The binder covers a largely helical surface, rich in lysine and arginine, on a DNA-binding protein from an uncultured Caudovirales phage.

Target sequence: MISLDAKRIVKRFGGRIELWRRLSANGQHISVKTIEKWMERNSIPSARLLILMDLAKKEKLPLDLDEYTIKSK

Starting antibody Fv: VH: EVQLVESGGDLVKPGGSLKLSCAASGFTFGSYDMSWVRQTPDKRLEWVATISDKSLFIYYPDSVKGRFTISRDNAKNTLYLQMSSLKSEDSAMYYCARESKGHDIPFAYWGQGTLVTVSA VL: DIVMTQSPSSLTVTAGEKVTMSCTSSQSLYDDEKQKNLLTWYQQKPGQPPKVLIYWASNRDSGVPDRFTGSGSGTDFTLTISSVQAEDLAVYYCQNSFGETLTFGGGTKLELK

Binder residues are marked HC (heavy chain) or LC (light chain), and unmarked residues are the target's. Numbering is sequential along each chain. All structures and binding outcomes here are computed predictions, not measurements.

Initially, CDR-L1 and CDR-L3 meet the target's His29–Ser31 loop, while CDR-H2 lies against Arg16, Glu36, Met39 and Glu40.

## Round 1

Problem: Is combining LC p.Tyr30Lys, p.Asp31Pro and p.Lys34Arg an upgrade over the starting design?

Solution: No, it's a large predicted downgrade. LC Tyr30 originally makes a backbone hydrogen bond to His29, LC Asp31 hydrogen-bonds to Ser31 and Thr34, and LC Lys34 only grazes the target. The variant cannot be placed reliably. Proline cannot reproduce aspartate's bonds, though any of the edits could be responsible.

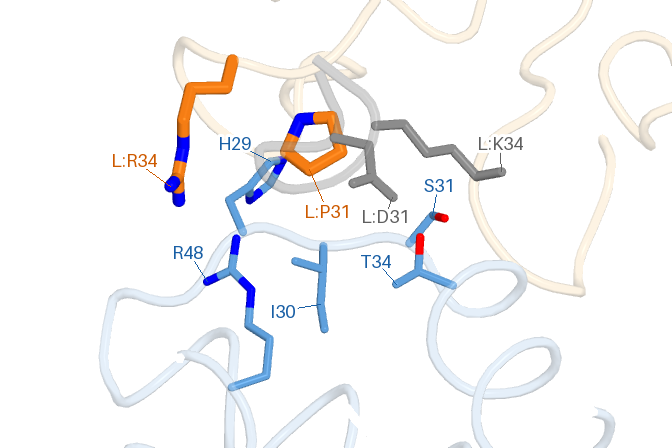
LC p.Asp31Pro and p.Lys34Arg overlaid on the earlier pose near Ser31 and Thr34, with old side chains gray, new ones orange and target residues blue. In every panel, a dashed line is a polar contact in that particular model; only those that persist from model to model count as bonds in the text.

## Round 2

Problem: Does HC p.Tyr59Phe with LC p.Ser28Arg and p.Phe98Lys favour binding or disfavour it?

Solution: It strongly disfavours predicted binding. Beforehand, HC Tyr59 hydrogen-bonds to Glu36, the LC Ser28 backbone bonds to His29, and LC Phe98 nestles against Trp20 and the loop. No dependable pose emerges afterwards. Losing that ring and adding positive charge near a basic surface may both hurt.

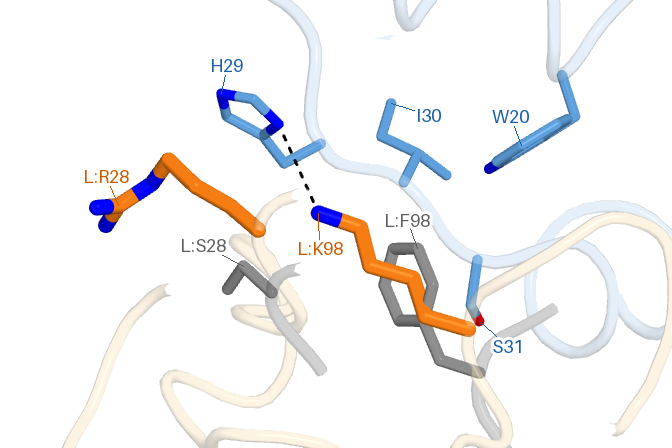
LC p.Phe98Lys and p.Ser28Arg with Trp20, His29, Ile30 and Ser31.

## Round 3

Problem: Is the LC p.Leu29Tyr variant a tighter or a looser binder?

Solution: Much looser, by prediction. LC Leu29 hardly reaches His29, and the variant's placement is uncertain, so contacts explain little. The larger ring might distort CDR-L1.

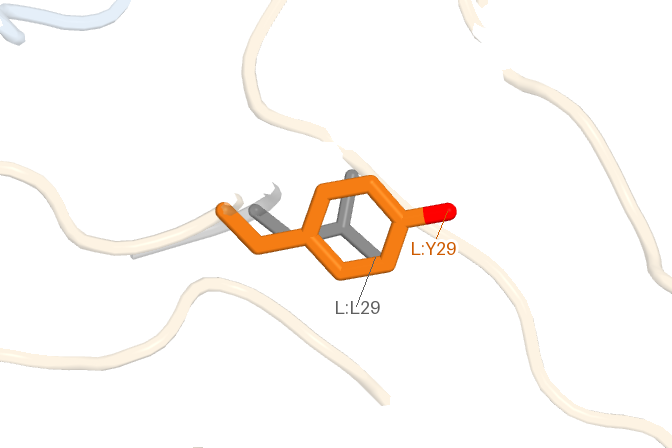
LC p.Leu29Tyr, with no target residue close enough to draw.

## Round 4

Problem: Do HC p.Leu56Ser and p.Phe57Glu with LC p.Lys34Glu improve binding, or are they a liability?

Solution: They improve predicted binding, and all three are kept. HC Glu57 trades phenylalanine's broad packing for a salt bridge to Arg16 and a hydrogen bond to its backbone. LC Glu34 and the unchanged HC Asp104 gain salt bridges to Lys37, while HC position 56 loses a marginal contact with Lys7. Charge complementarity probably helps, but no single edit can take the credit.

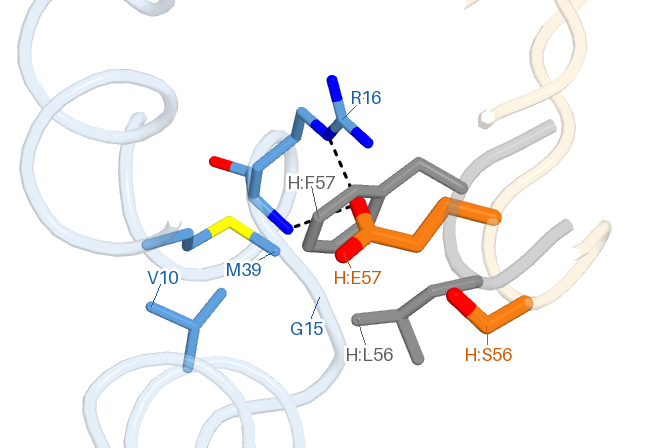
HC p.Phe57Glu and p.Leu56Ser near Arg16 and Met39, with the old binder overlaid on the new pose.

## Round 5

Problem: Is HC p.Ser52Gly with LC p.Asp32Pro and p.Phe98Asp an upgrade over the best design so far?

Solution: No, it's a steep computed downgrade, with no trustworthy pose. HC Ser52 only brushes Arg16, but LC Asp32 pairs backbone to backbone with His29, which proline could disrupt. Aspartate also seems ill suited to replace LC Phe98 against Trp20.

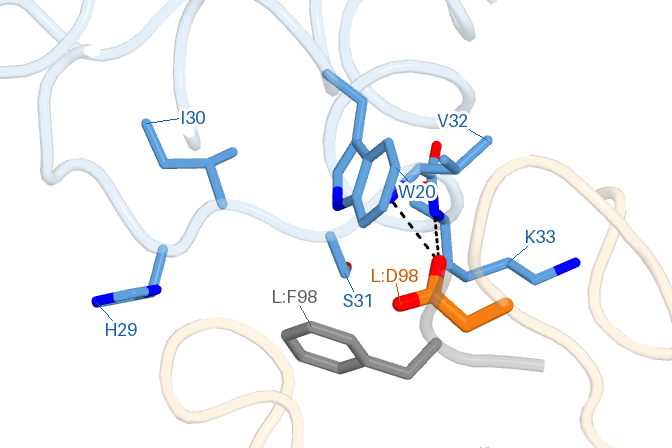
LC p.Phe98Asp with Trp20 and the His29–Lys33 stretch.

## Round 6

Problem: Does LC p.Phe98Leu favour binding or disfavour it?

Solution: It strongly disfavours modelled binding. Leucine keeps the backbone bond to Val32 and still touches His29 and Ser31, but loses Trp20 and Ile30. Hydrophobicity alone appears insufficient without the ring's reach and flat face.

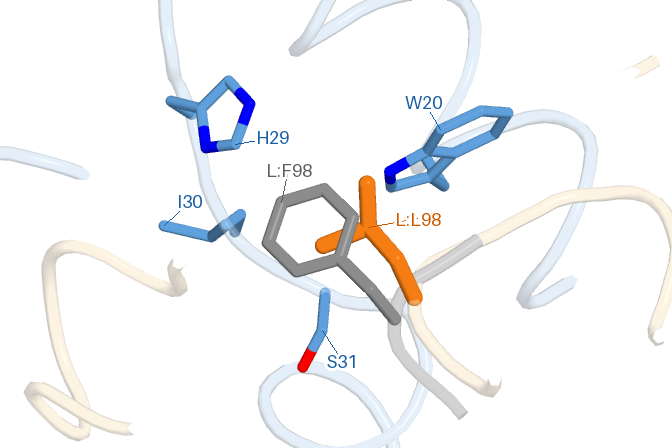
LC p.Phe98Leu with Trp20, His29, Ile30 and Ser31.

## Round 7

Problem: Does HC p.Ser56Glu make a tighter or a looser binder?

Solution: Tighter, as predicted by the model, and the edit is carried forward. Neither residue touches the target steadily, so contacts do not explain the gain. Longer-range attraction to the basic surface is one possibility.

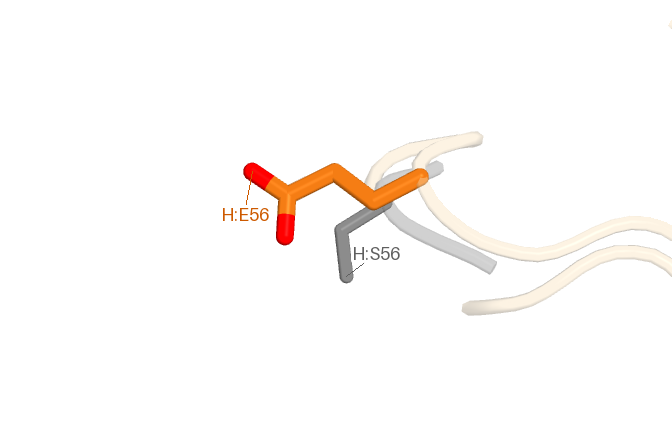
HC p.Ser56Glu, with no target residue within drawing range.

## Round 8

Problem: Do LC p.Asp31Ser, p.Trp56Asp and p.Glu100Thr improve binding, or are they a liability?

Solution: They're a major predicted liability. LC Ser31 retains only the bond to Thr34, and neighbouring LC Asp32 lets go of His29. LC Thr100 still packs but lacks the Arg21 salt bridge, and LC position 56 loses its faint contact with Lys37. The reduced hold on the loop is a plausible cause, though it is not isolated.

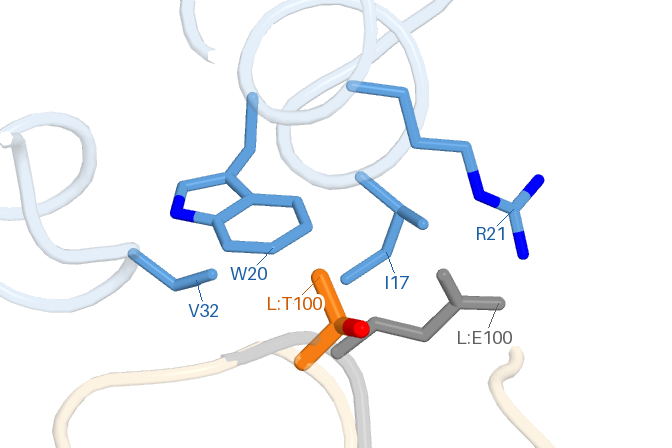
LC p.Glu100Thr with Ile17, Trp20, Arg21 and Val32.

## Round 9

Problem: Is HC p.Glu57Asp with LC p.Asp31Asn and p.Phe98Pro an upgrade?

Solution: No, predicted binding falls sharply. The edits shorten Arg16's partner, neutralise the acid bonded to Ser31 and Thr34, and remove the aromatic ring beside Trp20. Any could matter, and the new contacts are too uncertain to read.

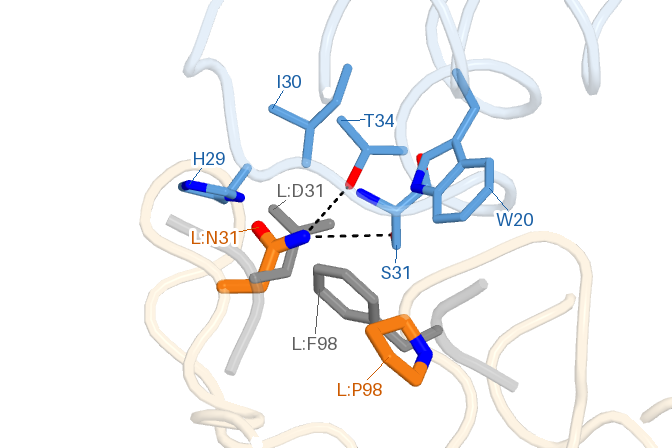
LC p.Asp31Asn and p.Phe98Pro with Trp20, Ser31 and Thr34.

## Round 10

Problem: Does LC p.Ser28Gly favour binding or disfavour it?

Solution: It disfavours computed binding. The backbone bond to His29 survives, but packing against that residue goes. New contacts from LC Tyr30 to His29 and LC Ser97 to Lys33 apparently fail to compensate. Glycine may also make CDR-L1 too flexible.

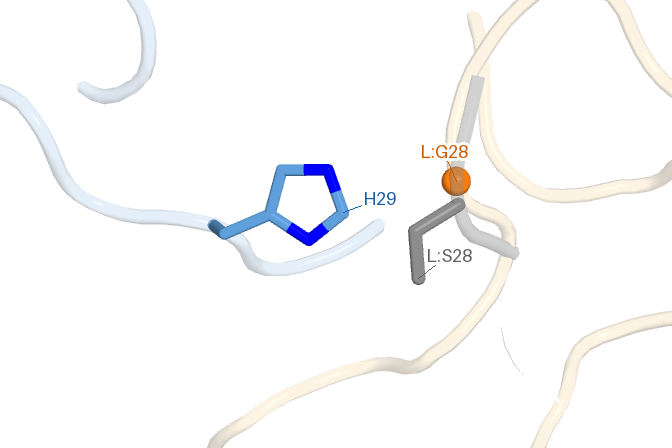
LC p.Ser28Gly beside His29.

## Round 11

Problem: Is the LC p.Leu38Gln variant tighter or looser than the best design so far?

Solution: It is predicted to be tighter, and the edit stays. Glutamine rests against Ser31 and Lys33 as leucine does. Elsewhere, HC Asp104 and LC Ser97 gain packing with Lys33, and LC Glu34 with Thr34. An amide may suit these polar surroundings better, letting its neighbours settle closer.

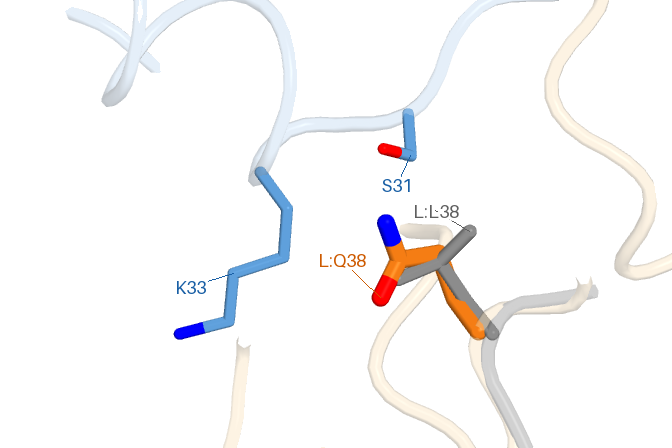
LC p.Leu38Gln with Ser31 and Lys33.

## Round 12

Problem: Does HC p.Ser52Asp improve binding, or is it a liability?

Solution: Neither; it's predicted to be neutral and is not kept. A glancing contact with Arg16 becomes a salt bridge. HC Glu57 already pairs with that arginine, so another acid may add little.

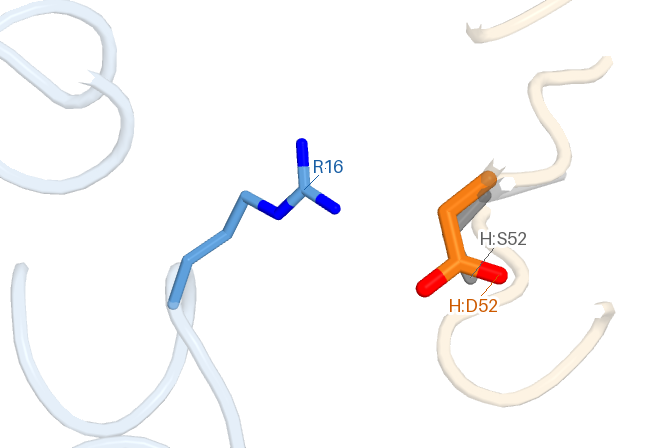
HC p.Ser52Asp beside Arg16.

## Round 13

Problem: Is LC p.Glu34Gln an upgrade for binding?

Solution: No, it's a predicted sideways move, so glutamate stays. LC Glu34 by now forms its salt bridge with Arg41. Glutamine gives that up but hydrogen-bonds to Thr34 and keeps the packing with Thr34 and Lys37. New bonds from HC Lys101 to Lys37 and LC Gln38 to Ser31 may help balance the exchange.

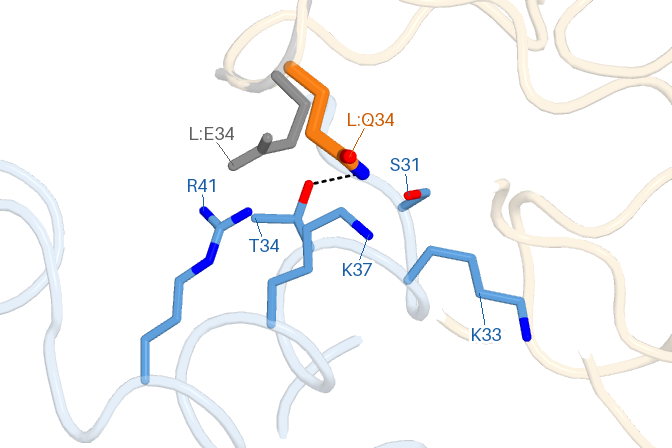
LC p.Glu34Gln with Thr34, Lys37 and Arg41.

## Round 14

Problem: Does HC p.Tyr59Phe alone favour binding or disfavour it?

Solution: Neither, the prediction suggests, and tyrosine stays. The ring still lies against Arg16 and Ile17. The hydroxyl's bond to the Arg16 backbone disappears, as does HC Glu57's contact with Gly15, so both seem dispensable here.

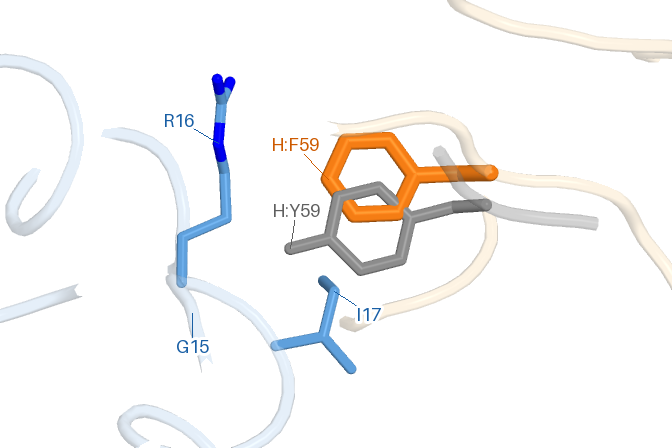
HC p.Tyr59Phe with Gly15, Arg16 and Ile17.

## Round 15

Problem: Does LC p.Glu100Ala make a tighter or a looser binder?

Solution: Neither; expected affinity is about the same, and the edit is dropped. Alanine keeps contact with Ile17 and Trp20 but loses the Arg21 salt bridge. Losing that bridge therefore probably does not explain round 8 by itself.

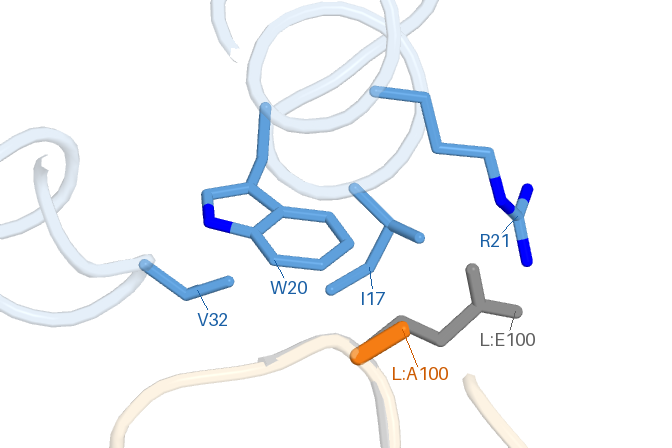
LC p.Glu100Ala with Ile17, Trp20 and Arg21.

## Round 16

Problem: Does LC p.Tyr30Thr improve binding, or is it a liability?

Solution: Neither; modelled binding holds level, and tyrosine remains. Both residues merely skim His29, suggesting that this ring contributes little.

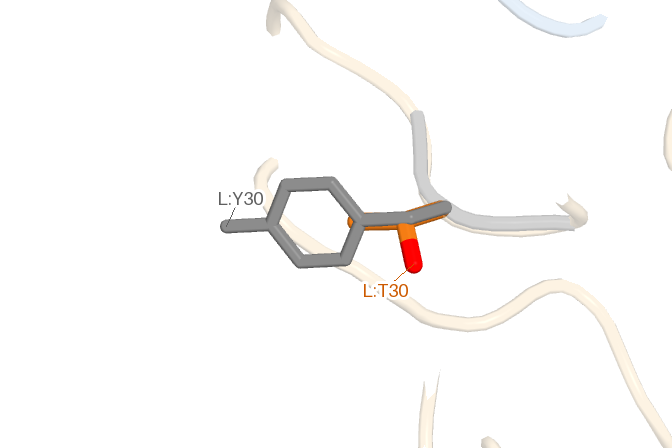
LC p.Tyr30Thr, with no target residue near enough to show.

## Round 17

Problem: Is combining HC p.Glu57Asp, p.Tyr59Phe and p.Glu99Leu an upgrade?

Solution: No, it's a large predicted downgrade. HC Asp57 keeps the Arg16 salt bridge, but HC positions 57 and 59 both lose their bonds to the Arg16 backbone. HC Leu99 removes a like charge near Glu36 and makes no stable contact. Since HC p.Tyr59Phe alone is neutral, the cost likely comes from the other edits or the combination.

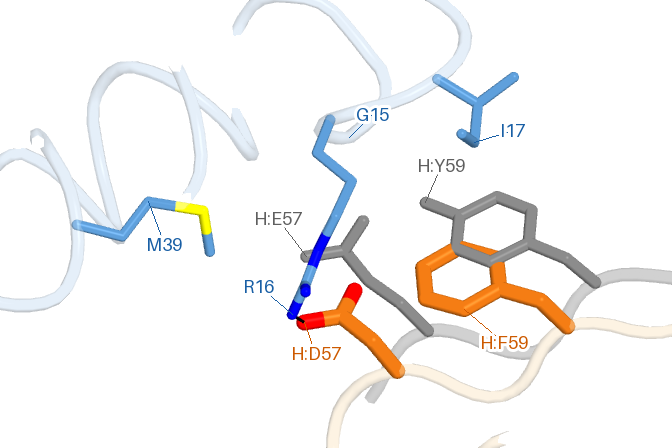
HC p.Glu57Asp and p.Tyr59Phe with Gly15, Arg16 and Ile17.

## What this target wants

The best design overall carries HC p.Leu56Glu and p.Phe57Glu with LC p.Lys34Glu and p.Leu38Gln. It is predicted to bind far better than the start, with a confidently modelled interface.

Final sequences: VH: EVQLVESGGDLVKPGGSLKLSCAASGFTFGSYDMSWVRQTPDKRLEWVATISDKSEEIYYPDSVKGRFTISRDNAKNTLYLQMSSLKSEDSAMYYCARESKGHDIPFAYWGQGTLVTVSA VL: DIVMTQSPSSLTVTAGEKVTMSCTSSQSLYDDEEQKNQLTWYQQKPGQPPKVLIYWASNRDSGVPDRFTGSGSGTDFTLTISSVQAEDLAVYYCQNSFGETLTFGGGTKLELK

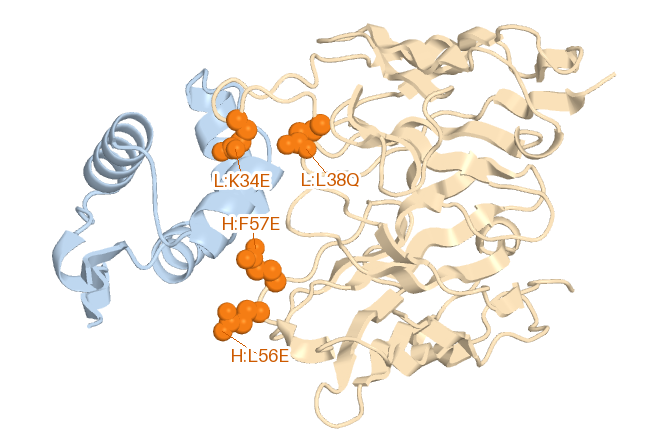
The final complex, with the target pale blue, the binder pale orange and side chains that differ from the start as orange spheres.

The predictions favour preserving the hold on the His29–Ser31 loop, with an aromatic ring at LC position 98, hydrogen bonds from LC Asp31, and backbone bonds from LC Ser28 and LC Asp32. Polar LC Gln38 is preferred to leucine beside Lys33.

Around this core, they favour acids facing basic residues: HC Glu57 at Arg16, HC Asp104 at Lys37 and LC Glu33 at Arg48, although the last two are untested. HC Glu56 helps without steady contact. LC position 34 accepts glutamate or glutamine, and HC position 59 tyrosine or phenylalanine, while LC positions 30 and 100 tolerate smaller residues. Not every salt bridge adds predicted affinity.

The predictions argue against replacing LC Phe98 with a non-aromatic residue, or putting tyrosine at LC position 29 or glycine at LC position 28. Prolines in the contact loops, added positive charge and a shorter acid at HC position 57 also look risky, though that evidence comes only from combined edits.